# Fitting a minibinder to a Bacteroidota transcriptional regulator

An arginine stands out on this target, a transcriptional regulator from Bacteroidota: both helices of the 63-residue starting binder reach it, as does the loop between them. All structures and outcomes here are computed predictions, untested by experiment.

Target: MDRHWNTEKLNKYLSRIDGAIMAGKYNLAVKLAHRCLKQYYASFIKLYDVPLEQLQPDNVRYMAITICRYLNSYFRKCGIPYSERRLMFISLVSNVIFIATMNLYDSRDDYLADKAMATYARENVGSIISYMMRYFS

Starting binder: MLTVKEAYELHMKKLKEYNKLLDEYEGTEDENSEEVTKRFDELAAEMDDIYEQGEADIERKRQ

Each round mutates the best binder so far, called the baseline.

## Round 1

Suppose Tyr18→Trp is made in the first helix. Is that an upgrade for binding?

Prediction: No, more of a wash, so Tyr18 stays. Both rings hydrogen-bond to the target's Arg85 backbone and rest against Met88 and Leu92. Tryptophan adds packing on Arg85 but leaves Phe89, apparently an even trade.

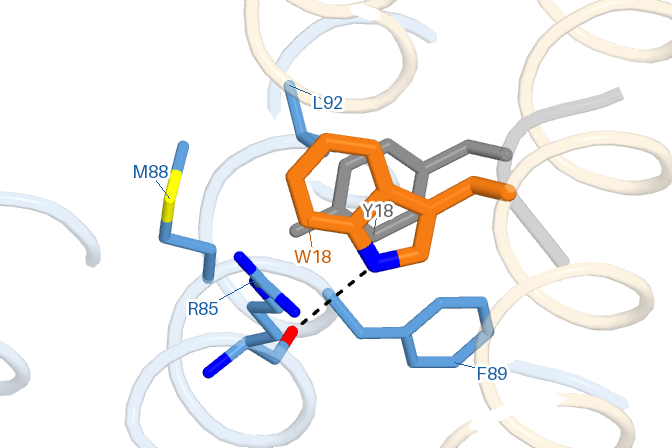
Tyr18→Trp near Arg85, Met88, Phe89 and Leu92, with the old side chain gray, the new one orange and target residues blue. Each close-up shows one of several predicted models, with close polar atoms joined by dashes; the text follows the consensus of the predictions, so the two can differ.

## Round 2

Does Phe40→Ile, in the second helix, outperform the baseline?

Prediction: No, it is on par and is set aside. Either side chain lies against target Arg85, suggesting that this contact needs no aromatic ring.

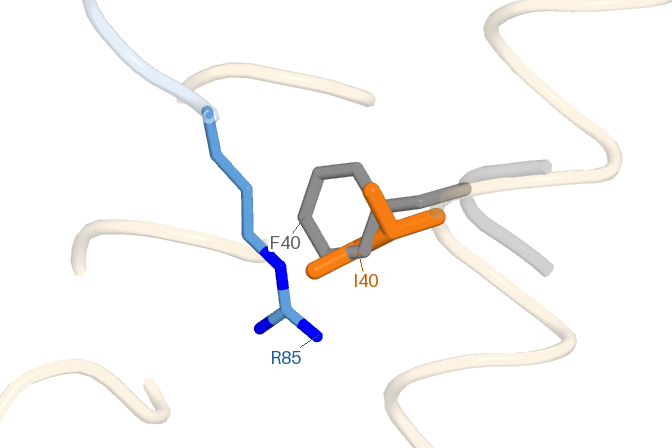
Phe40→Ile beside target Arg85.

## Round 3

Weaker or stronger: the binder with Phe40→Gln?

Prediction: Neither, so Phe40 remains. Polar glutamine also packs on target Arg85. That arginine gains a salt bridge to binder Asp41, perhaps offsetting its lost hydrogen bonds to binder Glu31 and Thr37.

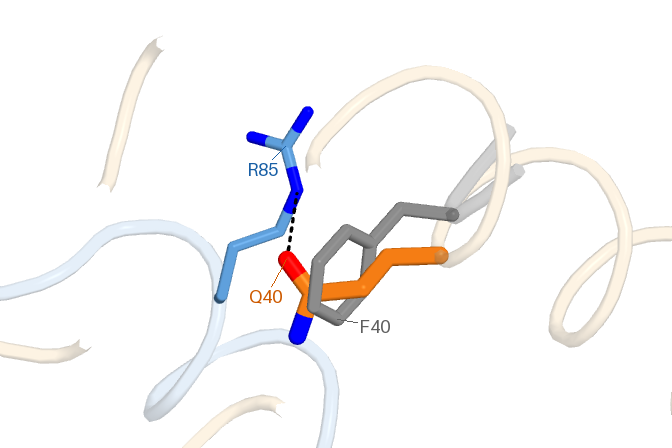
Phe40→Gln beside target Arg85.

## Round 4

Which word fits binding with Tyr8→Asp and Ile58→Leu together, stronger or weaker?

Prediction: Neither; it is about equal, and both are dropped. Aspartate in the first helix keeps target Ala100 and Met117, exchanges Val96 for Ile99, and hydrogen-bonds to Tyr111. Leucine in the second shifts from target Met102 to Asn103. Their separate effects are unknown.

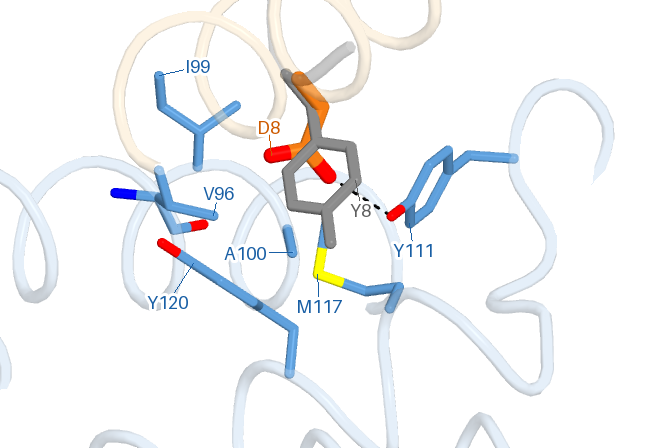
Tyr8→Asp among target Val96, Ile99, Ala100, Tyr111 and Met117.

## Round 5

Suppose Val4→Ile goes in near the binder's N-terminus. Does binding improve?

Prediction: No, it holds level, and Val4 stays. The extra carbon finds no new partner: both residues touch target Ile99 and Asn103.

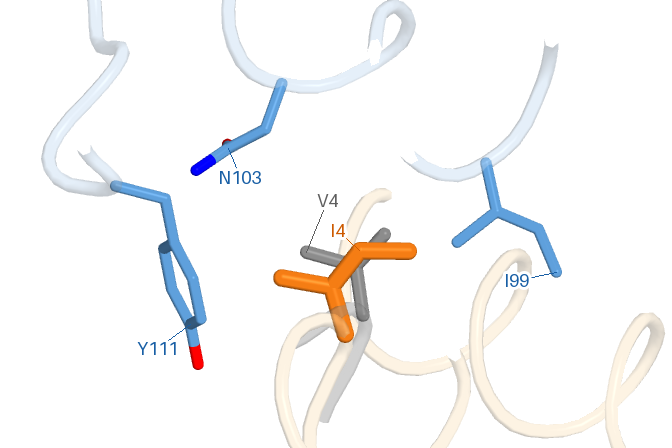
Val4→Ile near target Ile99, Asn103 and Tyr111.

## Round 6

Is it correct that Glu26→Asp, in the loop, beats the baseline?

Prediction: No, the two are comparable, and Glu26 is retained. The shorter acid preserves the salt bridge to target Arg86, giving up packing there while gaining a hydrogen bond to Ser83.

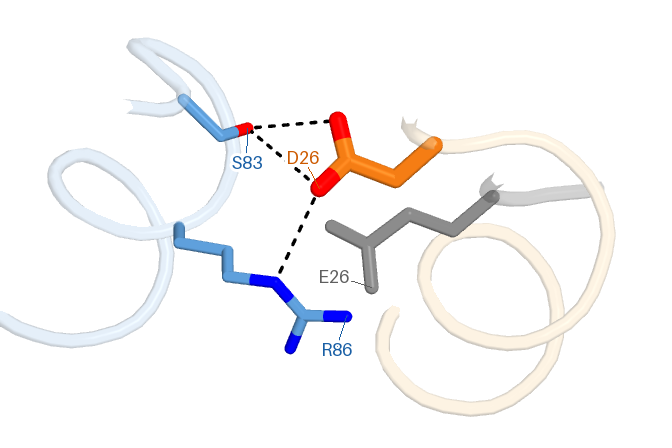
Glu26→Asp with target Ser83 and Arg86.

## Round 7

Is binding weaker or stronger with Glu26→Gln?

Prediction: Neither, and the baseline stands. Neutral glutamine loses the salt bridge and packing with target Arg86 and only grazes Ser83. The bridge seems dispensable in this version of the binder.

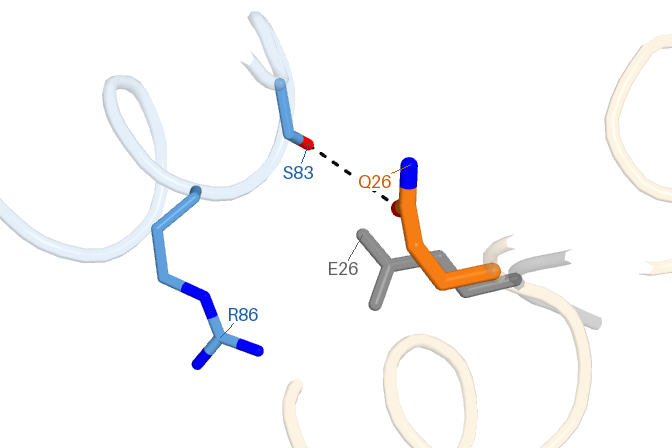
Glu26→Gln with target Ser83 and Arg86.

## Round 8

Pick the word for Lys61→Arg, near the binder's C-terminus: stronger or weaker?

Prediction: About equal, so lysine stays. Lysine hardly reaches target Asn103. Arginine forms a salt bridge with target Asp106 but also approaches Arg108, so attraction and repulsion may cancel.

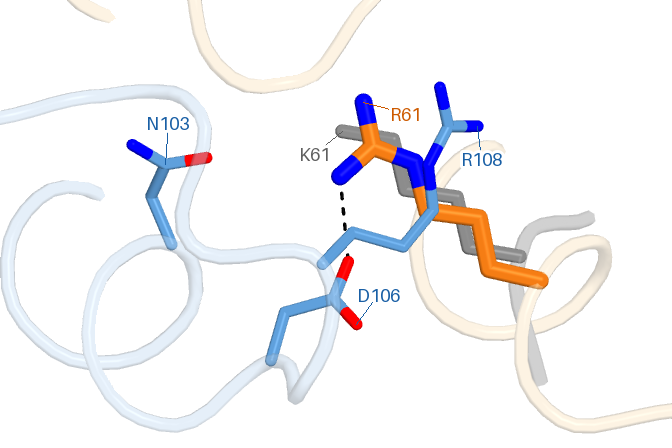
Lys61→Arg near target Asn103, Asp106 and Arg108.

## Round 9

Suppose Leu15→Phe and Tyr51→Trp arrive together, one on each helix. Is that an upgrade?

Prediction: No, a downgrade, and both are discarded. Leu15 nestles among target Phe89, Leu92, Val93 and Tyr120, while Tyr51 covers Arg61, Asn95, Phe98 and Ile99. The variant cannot be placed reliably on the target. Larger rings may crowd these sites, but either mutation could be responsible.

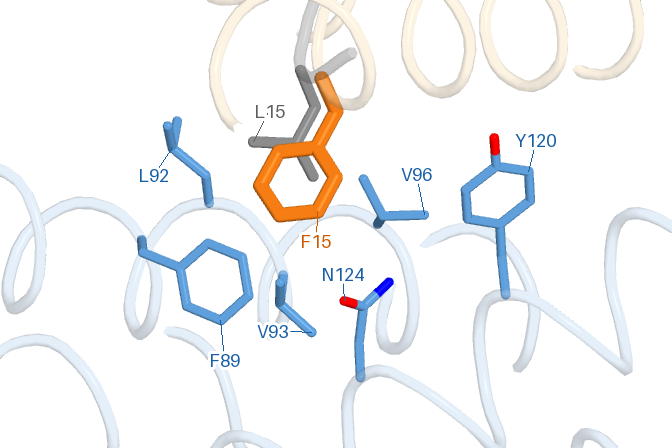
Leu15→Phe near target Phe89, Leu92, Val93 and Tyr120.

## Round 10

Does Asn19→Lys, in the first helix, outperform the baseline?

Prediction: Yes, and it becomes the baseline. Both residues lean on target Phe89, which lysine's longer carbon chain may suit. Yet its charge sits near target Arg86, and binder Leu22 loses Phe89, so the contacts do not readily explain the gain.

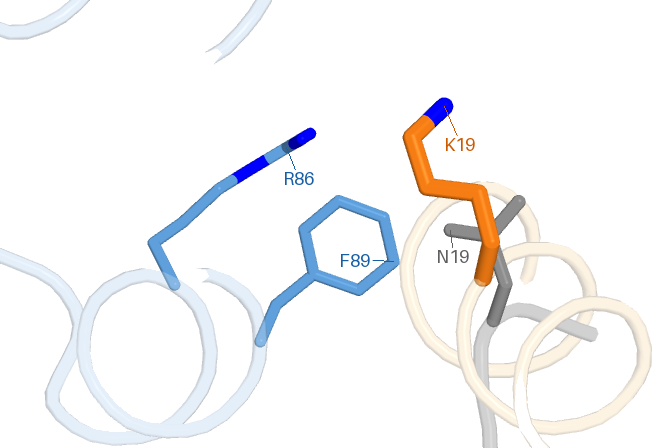
Asn19→Lys beside target Arg86 and Phe89.

## Round 11

Weaker or stronger: the binder with Leu22→Val, late in the first helix?

Prediction: Weaker, so Leu22 stays. Valine keeps target Arg86 and adds Arg85, but hydrogen bonds disappear between binder Tyr18 and the Arg85 backbone, and between binder Glu26 and target Ser83. The shorter, branched side chain may change how this end sits.

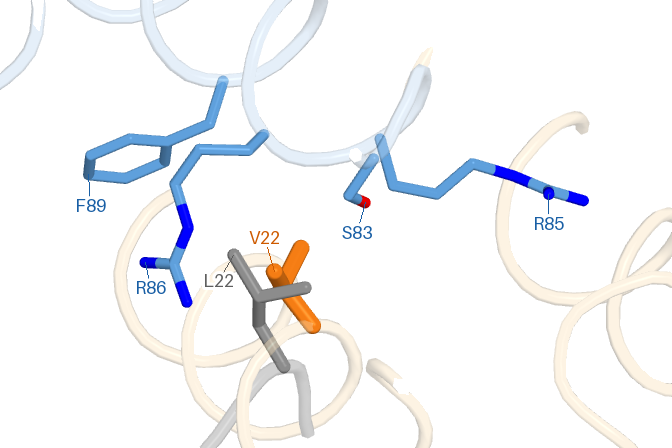
Leu22→Val near target Ser83, Arg85, Arg86 and Phe89.

## Round 12

Which describes binding with Lys16→Tyr and Tyr18→Ile in the first helix, stronger or weaker?

Prediction: Much weaker; neither is kept. Lys16 rests on target Tyr120, and Tyr18 bonds to the Arg85 backbone while covering Met88, Phe89 and Leu92. No trustworthy arrangement emerges for the variant. Isoleucine cannot supply that hydrogen bond, a plausible cause, though the mutation at 16 may also contribute.

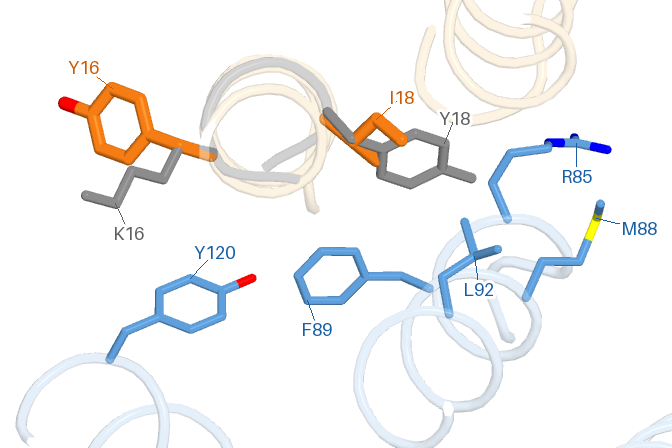
Tyr18→Ile and Lys16→Tyr near target Arg85, Met88, Phe89, Leu92 and Tyr120.

## Round 13

Suppose Glu26→Asp is made with Lys19 now present. Is that an upgrade?

Prediction: No, a wash, and Glu26 stays. Aspartate holds the hydrogen bond to target Ser83 and the bridge to Arg86. It loses packing on Arg86, perhaps balanced by binder Lys19 no longer lying near that like charge.

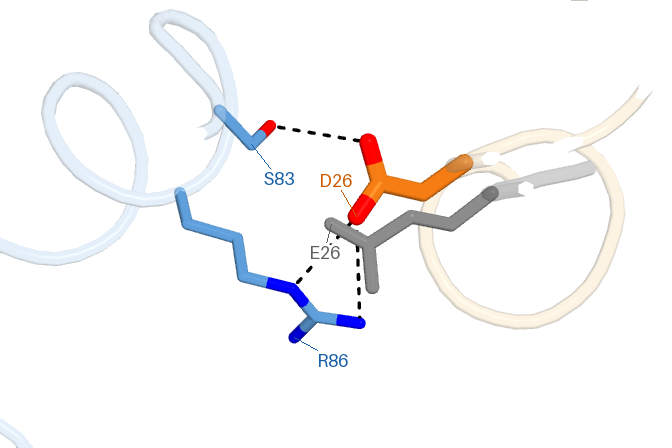
Glu26→Asp beside target Ser83 and Arg86.

## Round 14

Is it correct that His11→Tyr, in the first helix, outperforms the baseline?

Prediction: Correct, by a wide margin, and it is carried forward. Histidine packs on target Leu92, Asn95 and Val96. Tyrosine hydrogen-bonds to the Leu92 backbone and to Asn95, and its packing extends to Ile99. Binder Asp48 also gains a salt bridge with target Arg61. A longer ring tipped with a hydroxyl probably suits this greasy patch with polar groups at hand.

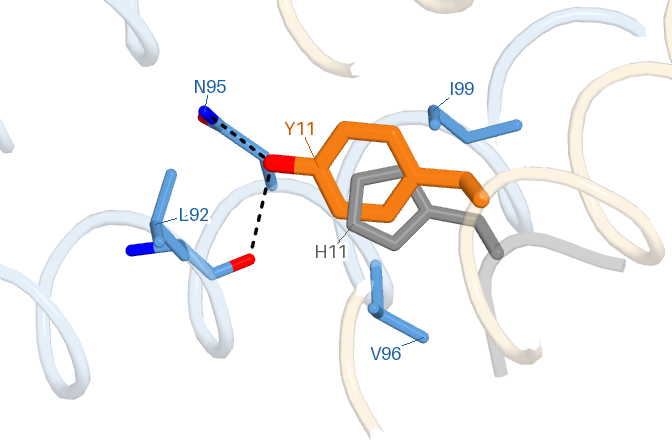
His11→Tyr among target Leu92, Asn95, Val96 and Ile99.

## Round 15

Does Met12→Ile, next along the helix, bind more weakly or more strongly?

Prediction: More weakly, so Met12 remains. Both touch target Val96 and Tyr120, though the distant bridge from binder Arg62 to target Asp106 is lost. Flexible methionine may fit better than branched isoleucine, but the local contacts leave the cause open.

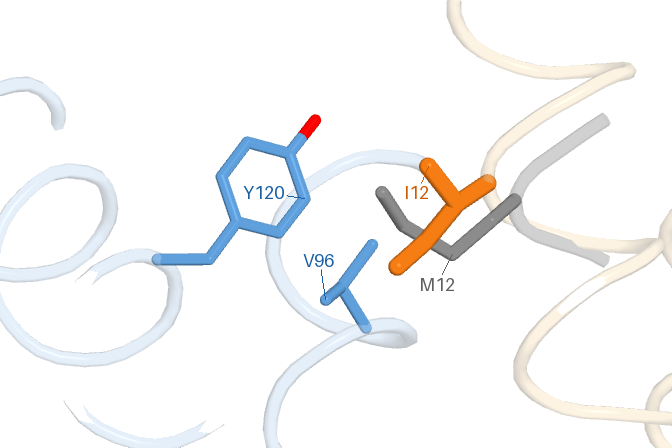
Met12→Ile beside target Val96 and Tyr120.

## Round 16

Pick the word for Tyr8→Leu in the first helix with Thr37→Val in the second: stronger or weaker?

Prediction: Stronger, and both join the baseline. Leucine keeps target Ala100 and Met117, leaves Val96 and Ile99, and reaches Tyr111. Valine gives up threonine's hydrogen bond to target Arg85 and only brushes it. Binder Met12 gains target Met117, and binder Tyr18 gains packing on Arg85 and Met88. The first helix may be seated better, but neither mutation can be credited alone.

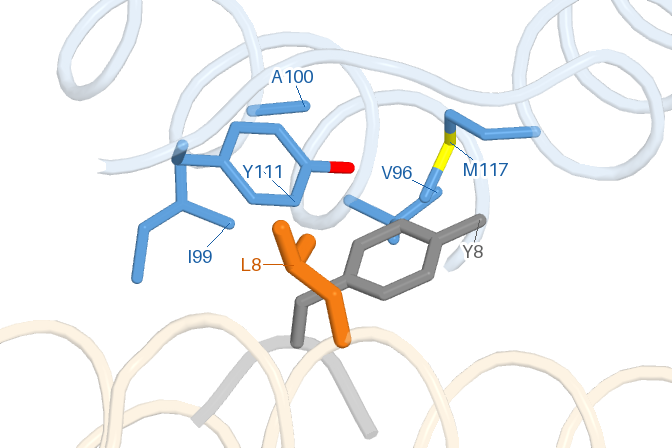
Tyr8→Leu among target Val96, Ile99, Ala100, Tyr111 and Met117.

## Round 17

Suppose Glu26→Asp is made on this baseline. Is that an upgrade?

Prediction: No, a steep downgrade, so Glu26 stays. Aspartate bonds to target Ser83 and bridges to Arg86 but packs on neither. Binder Leu8 loses target Met117, binder Tyr18 its packing on Arg85, and binder Glu31 its bond to Ser83. Since aspartate makes the same contacts harmlessly in earlier rounds, the cost probably depends on the surrounding mutations.

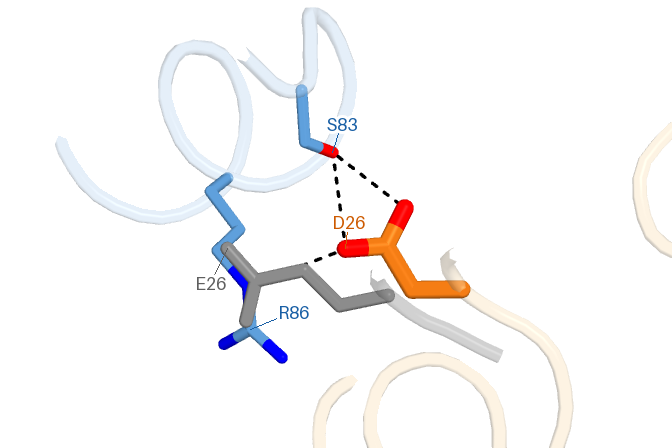
Glu26→Asp next to target Ser83 and Arg86.

## Round 18

Does Lys5→Val, early in the first helix, outperform the baseline?

Prediction: No, it is on par, and Lys5 stays. Both pack on target Tyr111, suggesting that this contact needs no charge.

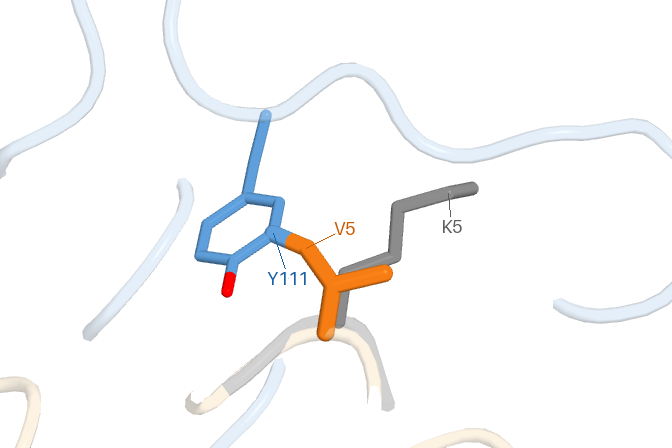
Lys5→Val beside target Tyr111.

## What the target wants

The best design comes from round 16, carries Tyr8→Leu, His11→Tyr, Asn19→Lys and Thr37→Val, and is predicted to bind far better than the start.

Final binder: MLTVKEALELYMKKLKEYKKLLDEYEGTEDENSEEVVKRFDELAAEMDDIYEQGEADIERKRQ

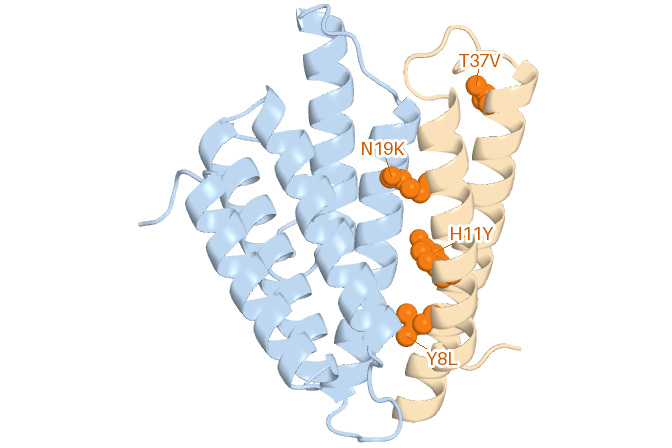
The final complex, with the target pale blue, the binder pale orange and side chains that differ from the start as orange spheres.

The predictions favor a first helix that lays hydrophobic side chains along the target: Leu8 at Ala100, Tyr111 and Met117, Met12 at Met117 and Tyr120, Leu15 at Phe89, Leu92 and Val93, and Leu22 at Arg85, Arg86 and Phe89. They favor rings that can hydrogen-bond to the target's backbone, above all tyrosine at binder position 11, reaching Leu92, and also tyrosine or tryptophan at 18, reaching Arg85. Lysine is preferred to asparagine at 19, and glutamate is the safer acid at 26, facing target Arg86. On the second helix, Tyr51 covers target Arg61, Asn95 and Ile99, while binder positions 40 and 61, like 4 and 5, tolerate the alternatives tried.

The predictions disfavor isoleucine at 12, valine at 22 and, in the final setting, aspartate at 26. They also disfavor enlarging 15 and 51 together, or pairing Tyr16 with Ile18. An added salt bridge does not guarantee a predicted gain, and a mutation tolerated on one baseline may be costly on another.